Designing a minibinder against the putative esterase HI_1161

A glutamate sits on a helix near the start of HI_1161, a putative bacterial esterase, offering a negative charge beside a patch of aromatic side chains. This site is the target for a 79-residue minibinder. All the structures and binding effects described here come from computer prediction, and none from laboratory measurement.

Target sequence, possibly one domain of the protein: MLWKKTFTLENLNQLCSNSAVSHLGIEISAFGEDWIEATMPVDHRTMQPFGVLHGGVSVALAETIGSLAGSLCLEEGKTVVGLDINANHLRPVRSGKVTARATPINLGRNIQVWQIDIRTEENKLCCVSRLTLSVINL

Starting binder: QRRKEILAYFPNGKKGSIIAIYLDENGKVLEESAREAVRKLKAAGVSSAKVREFVEQADGLSDETRRAYLRVADELDRQ

Here is the predicted structure of the unmutated complex.
């Protein structure tokens, strides 16, 4: 099994409270055995000035869910920090919400690599991202 | 019939289980979901002690969630 920590969606969203994550309306929304998802609204909190979902905010969503996924794969007493993230923005989004799904590419002892795909409510891919994380002890 | 789904993951070494508990509109645990949760926890080898420890230690759990998993832990102890 991928996950090594006990968690619920309530627990995870509480961890995100009073932060940039909650300020952007990001919510941890679902998980399975080898994936975890978060949603983010497309509205005044997340749009760039001309009414399209801000590409940089899409990256904040990707980093959020990918880093959370990376931490949940580690025993208590360990977590991750971001080393690098890239993204390709494939489709403008003007309303509704988007869903980011994190899946593992490689889970090494010291370095993890995650794929994050962000999709519209119509299930259209609007951003693809790769996140590299470093494992650290707490 | 169902009002709310409470979803959690409980690890056990290389095993683990995704546990769903369903509540009715009054916040009461649906009995069939409690029985299914117990069966999955047993199959994964997750003890009632681990469930109780989670309820005690986790931040952000609602009272409904705490009661739901304690109800499941009680059922685990009876079986």
């Amino acid at each position: 099994m991928l996950w090594k920590k006990t968690f619920t969606l309530e627990n995870l969203n509480q961890l995100c409270s009073n932060s940039a994550v909650s300020h952007l309306g990001i919510e941890i929304s679902a998980f399975g055995e080898d994936w975890i998802e978060a949603t983010m609204p497309v509205d005044h909190r997340t749009m760039q000035p001309f009414g399209v979902l801000h590409g940089g905010v899409s990256v904040a969503l990707a980093e959020t869910i990918g880093s959370l996924a990376g931490s949940l794969c580690l025993e208590e007493g360990k977590t991750v920090v971001g080393l690098d993230i890239n993204a390709n923005h494939l489709r403008p989004v003007r309303s509704g919400k988007v869903t980011a799904r994190a899946t593992p590419i490689n889970l090494g002892r010291n370095i993890q690599v995650w794929q994050i795909d962000i999709r519209t409510e119509e299930n259209k891919l609007c951003c693809v991202s790769r996140l590299t994380l470093s494992v650290i002890n707490l | 019939q169902r009002r709310k789904e409470i979803l959690a993951y409980f690890p056990n070494g290389k095993k683990g289980s995704i546990i769903a508990i369903y509540l009715d509109e009054n916040g009461k645990v649906l009995e069939e979901s409690a029985r299914e949760a117990v069966r999955k926890l047993k199959a994964a080898g997750v003890s009632s002690a681990k469930v109780r420890e989670f309820v005690e230690q986790a931040d952000g759990l609602s009272d409904e969630t705490r009661r739901a998993y304690l109800r499941v832990a009680d059922e685990l102890d009876r079986q």

The binder's first strand pairs with the target's backbone at Phe7, and the surrounding side chains cover target residues Met1, Trp3, Thr6, Thr8 and Phe31. A binder loop and its third helix meet the glutamate, Glu10. Every substitution below is made in the binder, and each variant is compared with the running best.

1. What happens on changing leucine 7 to isoleucine? Predicted affinity decreases, and the starting design stays. Either side chain rests against the target's Phe31 from the binder's first strand, so the contacts offer no explanation. Isoleucine branches closer to the backbone and may fit the ring less well.

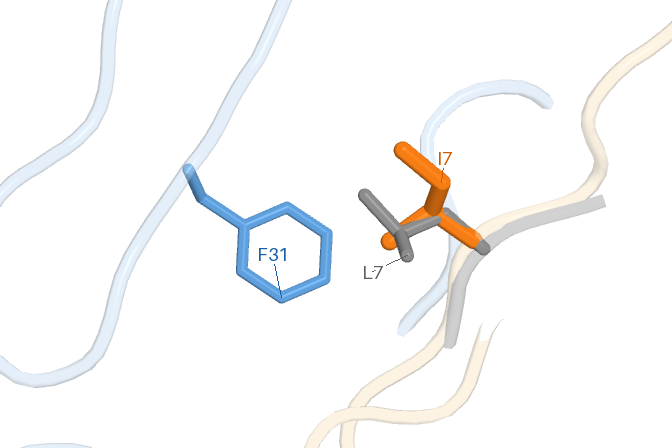
Leucine 7 to isoleucine beside target Phe31, with the old side chain gray, the new one orange and target residues blue. The close-ups each come from a single predicted structure, whose polar contacts are dashed; a bond that most other predictions lack is treated as absent in the text.

2. How does phenylalanine 10 to asparagine fare? Predicted affinity falls sharply, and the variant is dropped. The phenylalanine, also on the first strand, lies against the target's Thr6, whereas the variant cannot be placed reliably on the target. A small polar amide is probably a poor replacement for that broad nonpolar surface.

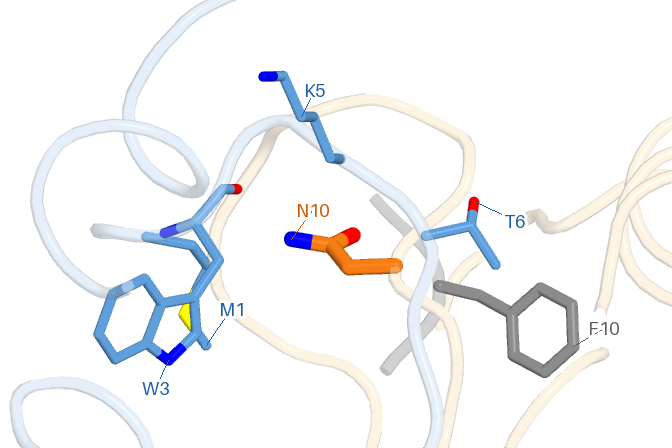
Phenylalanine 10 to asparagine, overlaid on the earlier pose, near target Met1, Trp3, Lys5 and Thr6.

3. What about lysine 40 to valine, in the first helix? The variant is predicted to bind more weakly and is set aside. The lysine has no lasting contact with the target, yet with valine the binding pose becomes uncertain. Valine is a poor helix former, so the effect may come through the binder's fold.

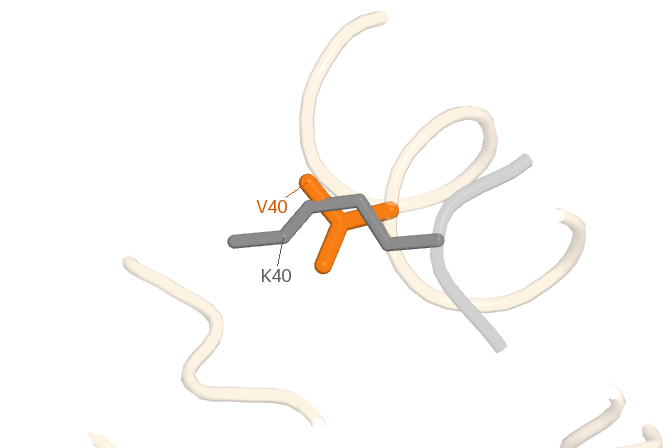
Lysine 40 to valine, with no target residue near enough to show.

4. Does valine 46 to isoleucine make a difference? Predicted affinity increases, and this becomes the running best. Neither side chain at this loop position touches the target consistently, so contacts cannot account for the gain. The extra carbon may improve packing within the binder.

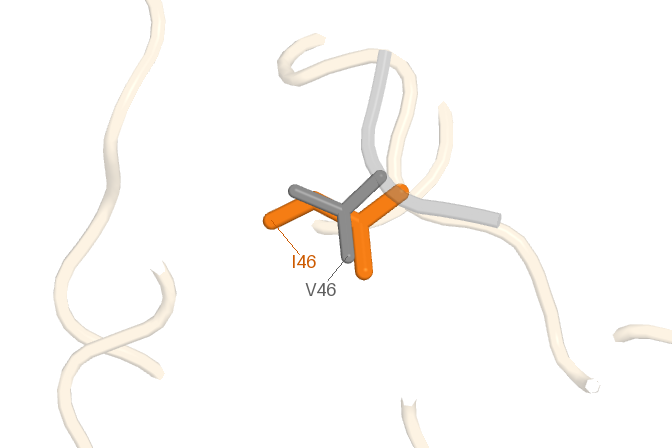
Valine 46 to isoleucine, with no target residue in range.

5. What follows from threonine 65 to serine, in the third helix? The variant is predicted to bind more tightly and is carried forward. Both hydroxyls hydrogen-bond to the target's Glu10. Elsewhere, binder Leu7 now reaches target Leu9, while binder Ala8 and Tyr69 settle against target Thr8. Shedding a methyl group perhaps lets the surfaces sit closer.

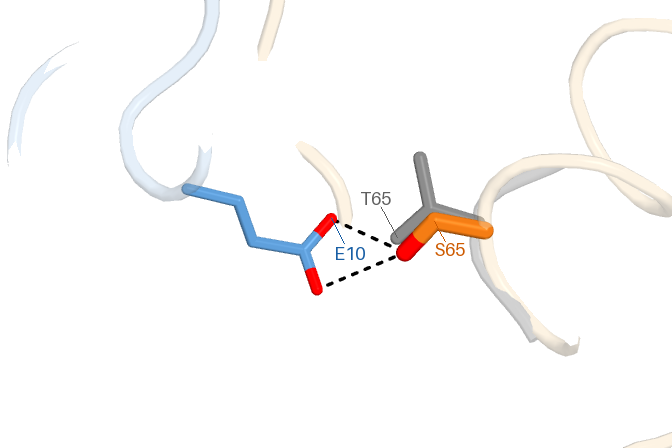
Threonine 65 to serine beside target Glu10.

6. How do lysine 14 to tyrosine and glycine 60 to leucine work together? The pair scores far below the running best and is discarded. Both are loop positions: the lysine grazes target Met1, and the glycine brushes target Glu10 and Gln14. The variant has no dependable pose. Leucine may crowd the site or restrict a turn, but either substitution could be responsible.

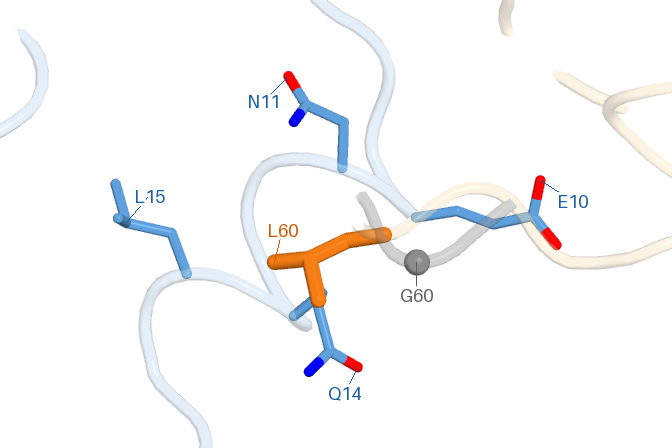
Glycine 60 to leucine, overlaid on the earlier pose, near target Glu10, Asn11, Gln14 and Leu15.

7. What does lysine 4 to histidine do? Predicted affinity falls, so the lysine stays. In the running best, it extends from the binder's first strand to form a salt bridge with the target's Glu10. Histidine, shorter and mostly uncharged, makes no stable contact, and the missing charge pair is the likely cost.

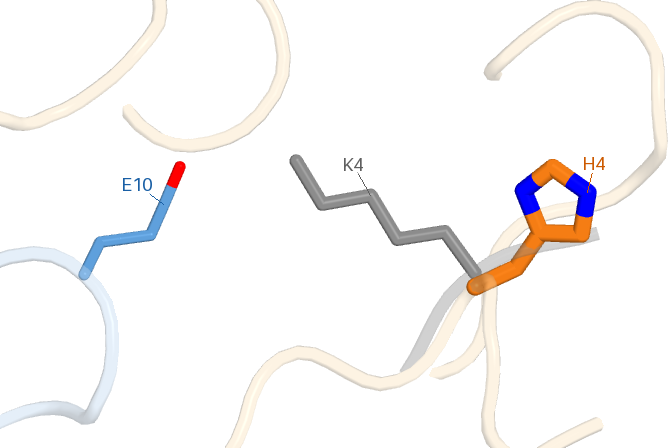
Lysine 4 to histidine near target Glu10.

8. And leucine 7 to asparagine with tyrosine 9 to histidine? Predicted affinity decreases steeply, and neither is kept. Asparagine still meets target Leu9 and Phe31. Histidine retains the backbone pairing with target Phe7 and the aromatic neighbors, but its side chain hydrogen-bonds to the backbone of target Lys5 instead of Trp3. It and binder Ile18 also pick up target Met1. Contacts thus persist, but smaller, polar groups probably cover this greasy patch poorly.

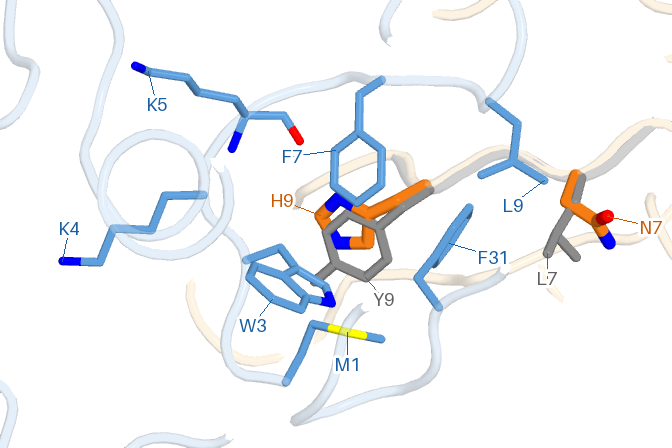
Leucine 7 to asparagine and tyrosine 9 to histidine among target Trp3, Lys5, Phe7, Leu9 and Phe31.

9. What comes of leucine 61 to lysine plus serine 65 to alanine? The variant is predicted to bind much more weakly and is dropped. The leucine lightly touches target Thr8, Glu10 and Asn11 from its loop, and the serine hydrogen-bonds to Glu10. With both replaced, no reliable pose emerges. Alanine has no hydroxyl and lysine puts a charge in a nonpolar residue's place, so either could hurt.

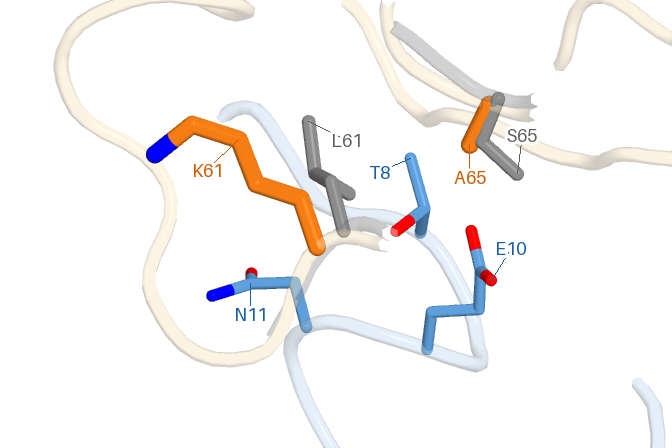
Leucine 61 to lysine and serine 65 to alanine, overlaid on the earlier pose, near target Thr8, Glu10 and Asn11.

10. How does the binder respond to lysine 4 to aspartate and tyrosine 9 to leucine? Predicted affinity falls a long way, leaving the running best in place. Aspartate gives up the salt bridge to target Glu10. Leucine keeps the backbone pairing and lies against target Met1, Trp3, Phe7 and Phe31, but lacks tyrosine's hydrogen bond to the Trp3 backbone. Both losses plausibly contribute.

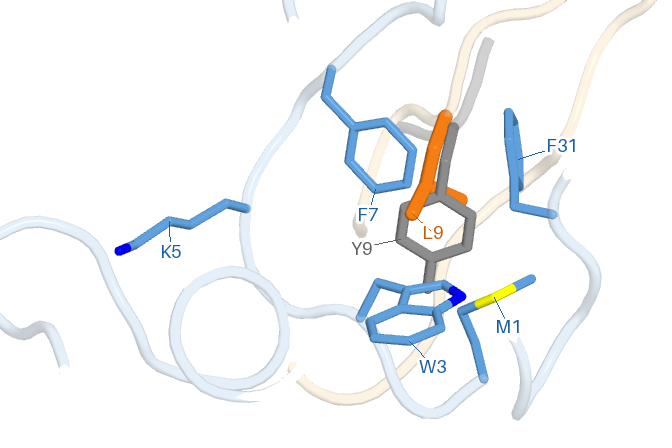
Tyrosine 9 to leucine among target Met1, Trp3, Lys5, Phe7 and Phe31.

11. What about aspartate 59 to glycine with leucine 61 to phenylalanine? This variant scores below the running best and is not kept. Both loop residues start with only glancing contacts. Afterward, the glycine backbone hydrogen-bonds to target Asn11 and the phenylalanine presses on target Thr8. These firmer contacts do not explain the decline, which might reflect a looser or more strained loop.

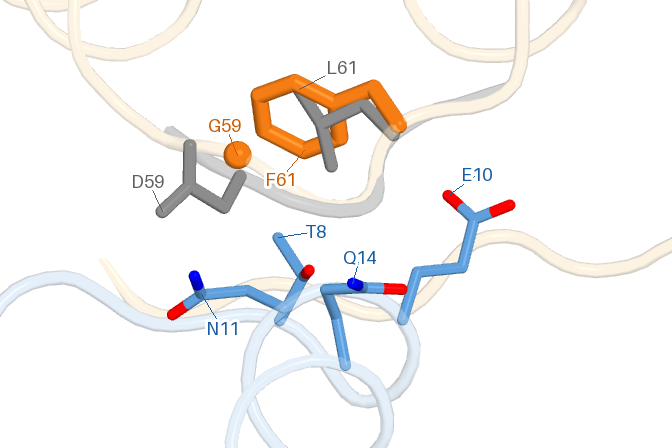
Aspartate 59 to glycine and leucine 61 to phenylalanine near target Thr8, Glu10, Asn11 and Gln14.

12. Where does tyrosine 9 to histidine with isoleucine 18 to valine lead? Predicted affinity decreases, and both are discarded. Histidine again bonds to the backbone of target Lys5, and here it loses target Phe31. Valine, on the second strand, keeps target Phe31 and Glu33 but no longer reaches Gly32. Binder Tyr69 also leaves target Thr8, and new contacts from binder Leu7 and Leu61 apparently do not compensate. The milder decline suggests that Asn7 added to the loss in variant 8.

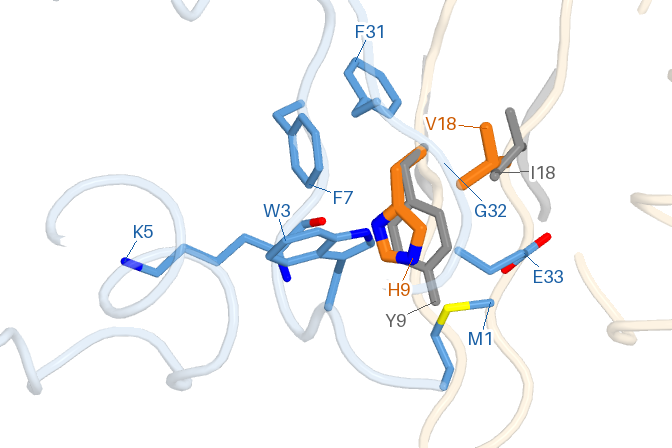
Tyrosine 9 to histidine and isoleucine 18 to valine near target Trp3, Lys5, Phe7, Phe31, Gly32 and Glu33.

13. What if aspartate 59 to glycine is paired with serine 65 to glutamate? The design is predicted to bind far more weakly and is dropped. Glycine again bonds to target Asn11. Glutamate, however, replaces a hydrogen bond to target Glu10 with a nearby negative charge, and binder Ser62 loses its hydrogen bonds to Glu10 too. Repulsion is the likeliest cause, though it is not tested alone.

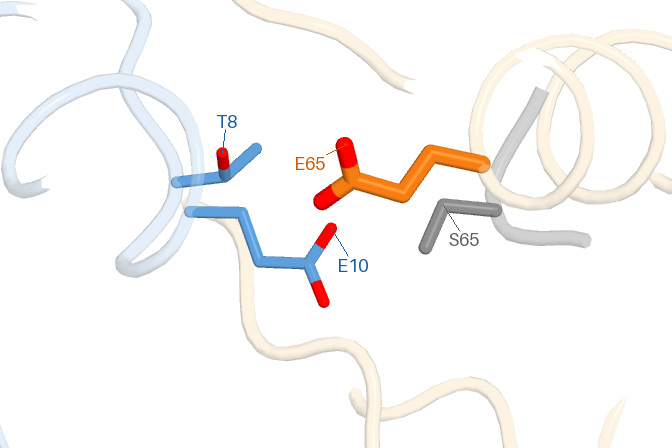
Serine 65 to glutamate beside target Thr8 and Glu10.

14. How do leucine 7 to aspartate and phenylalanine 10 to isoleucine fare? The pair scores well below the running best and goes no further. Aspartate shows a backbone hydrogen bond to target Leu9, but sets a charge against nonpolar Leu9 and Phe31. Isoleucine only skims target Thr6, which the phenylalanine covers. Each change probably weakens the strand's nonpolar packing.

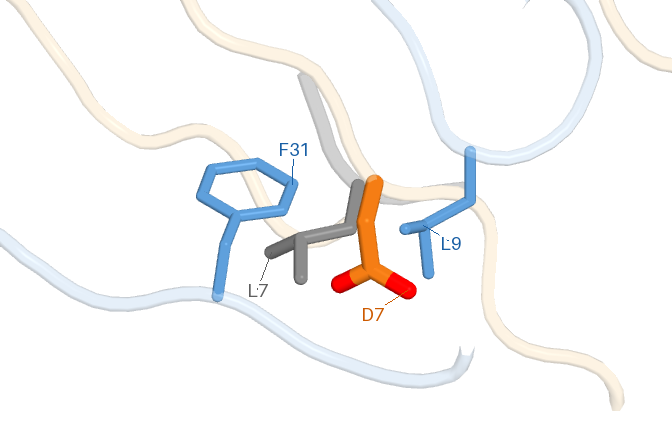
Leucine 7 to aspartate beside target Leu9 and Phe31.

15. What is the effect of serine 17 to alanine with tyrosine 69 to leucine? Predicted affinity rises, making this the running best. Position 17, on the second strand, has no regular target contact before or after. Leucine in the third helix gives up tyrosine's contact with target Thr8, while binder Leu61 moves against that threonine. Repacking may explain the gain, but neither substitution can claim it alone.

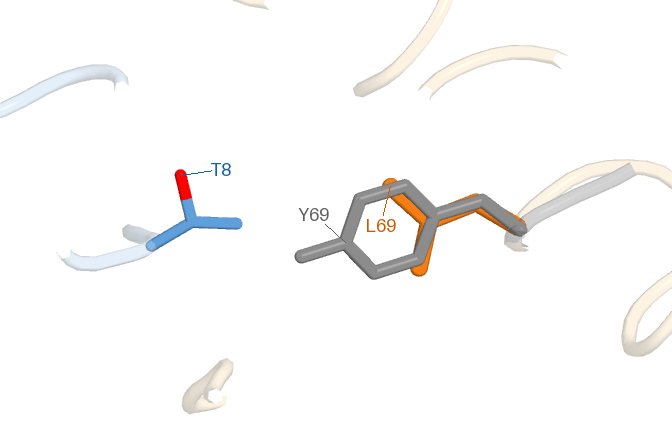
Tyrosine 69 to leucine near target Thr8.

16. And leucine 7 to glutamate with serine 62 to arginine? Predicted affinity falls, so neither is adopted. Glutamate preserves leucine's backbone bond to target Leu9 and its contacts with Leu9 and Phe31. Arginine keeps the loop's backbone bond to target Glu10 and leans on that residue without forming a salt bridge. The cost may lie in bringing a charge to the nonpolar patch.

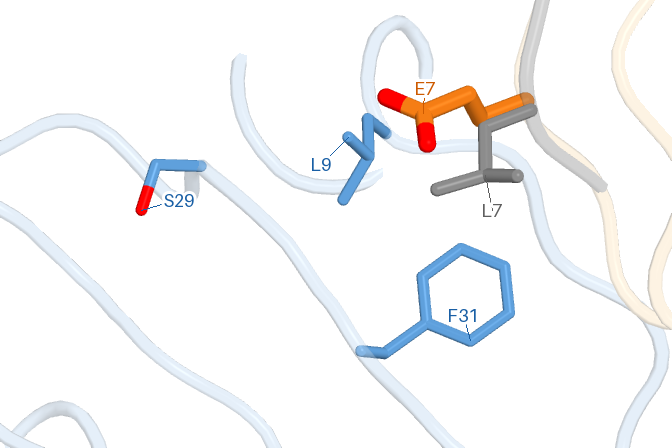
Leucine 7 to glutamate near target Leu9, Ser29 and Phe31.

17. What happens with phenylalanine 10 to methionine and serine 62 to alanine? Predicted affinity is about unchanged, and the running best stands. Methionine, long and nonpolar, takes over the contact with target Thr6. The hydrogen bond from position 62 to target Glu10 uses the binder's backbone, so alanine makes it too. Both roles seem preserved, although opposing effects could cancel.

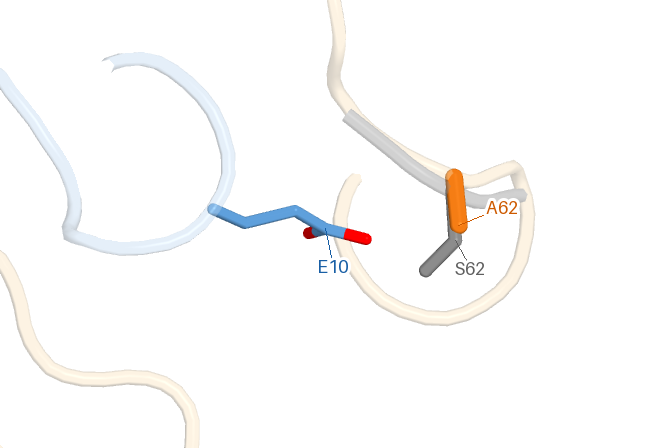
Serine 62 to alanine beside target Glu10.

18. What does leucine 61 to lysine do on its own? Predicted affinity decreases sharply, and the leucine stays. It rests against target Thr8, whereas lysine leaves that contact and only brushes target Glu10. Binder Lys14 also loses a backbone hydrogen bond to target Met1. Nonpolar packing seems to matter more here than a positive charge, and this substitution could account for much of the loss in variant 9.

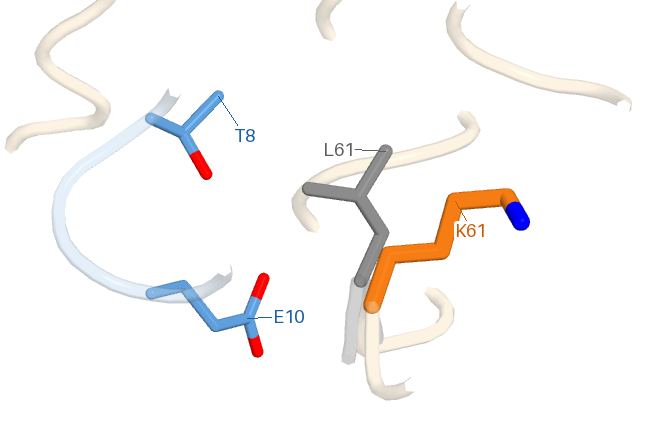
Leucine 61 to lysine near target Thr8 and Glu10.

The best design overall is variant 15, which carries valine 46 to isoleucine, threonine 65 to serine, serine 17 to alanine and tyrosine 69 to leucine. It is predicted to bind much more tightly than the starting design, with a confidently modelled interface.

Final binder: QRRKEILAYFPNGKKGAIIAIYLDENGKVLEESAREAVRKLKAAGISSAKVREFVEQADGLSDESRRALLRVADELDRQ

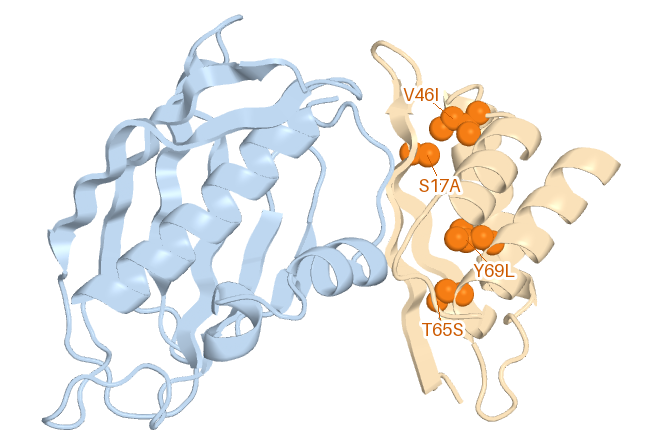
The final complex, with the target pale blue, the binder pale orange and side chains that differ from the start as orange spheres.

The predictions favor a binder strand that pairs with the target's backbone at Phe7 and Leu9 and covers the nonpolar surface alongside. On the binder, that means leucine at 7 against target Leu9 and Phe31, tyrosine at 9 among the target's aromatic rings, and phenylalanine or perhaps methionine at 10 over target Thr6. Binder Pro11, Ile18 and Phe54 extend this packing, and Leu61 covers target Thr8.

Around the target's Glu10, the predictions favor a lysine at binder position 4, a backbone hydrogen bond from 62 and a small hydroxyl at 65. They disfavor negative charge near that glutamate, polar replacements at binder positions 7, 9 and 10, and lysine at 61. Positions without direct contact, such as 40 and 46, also shift predicted affinity, so the binder's own fold deserves attention too.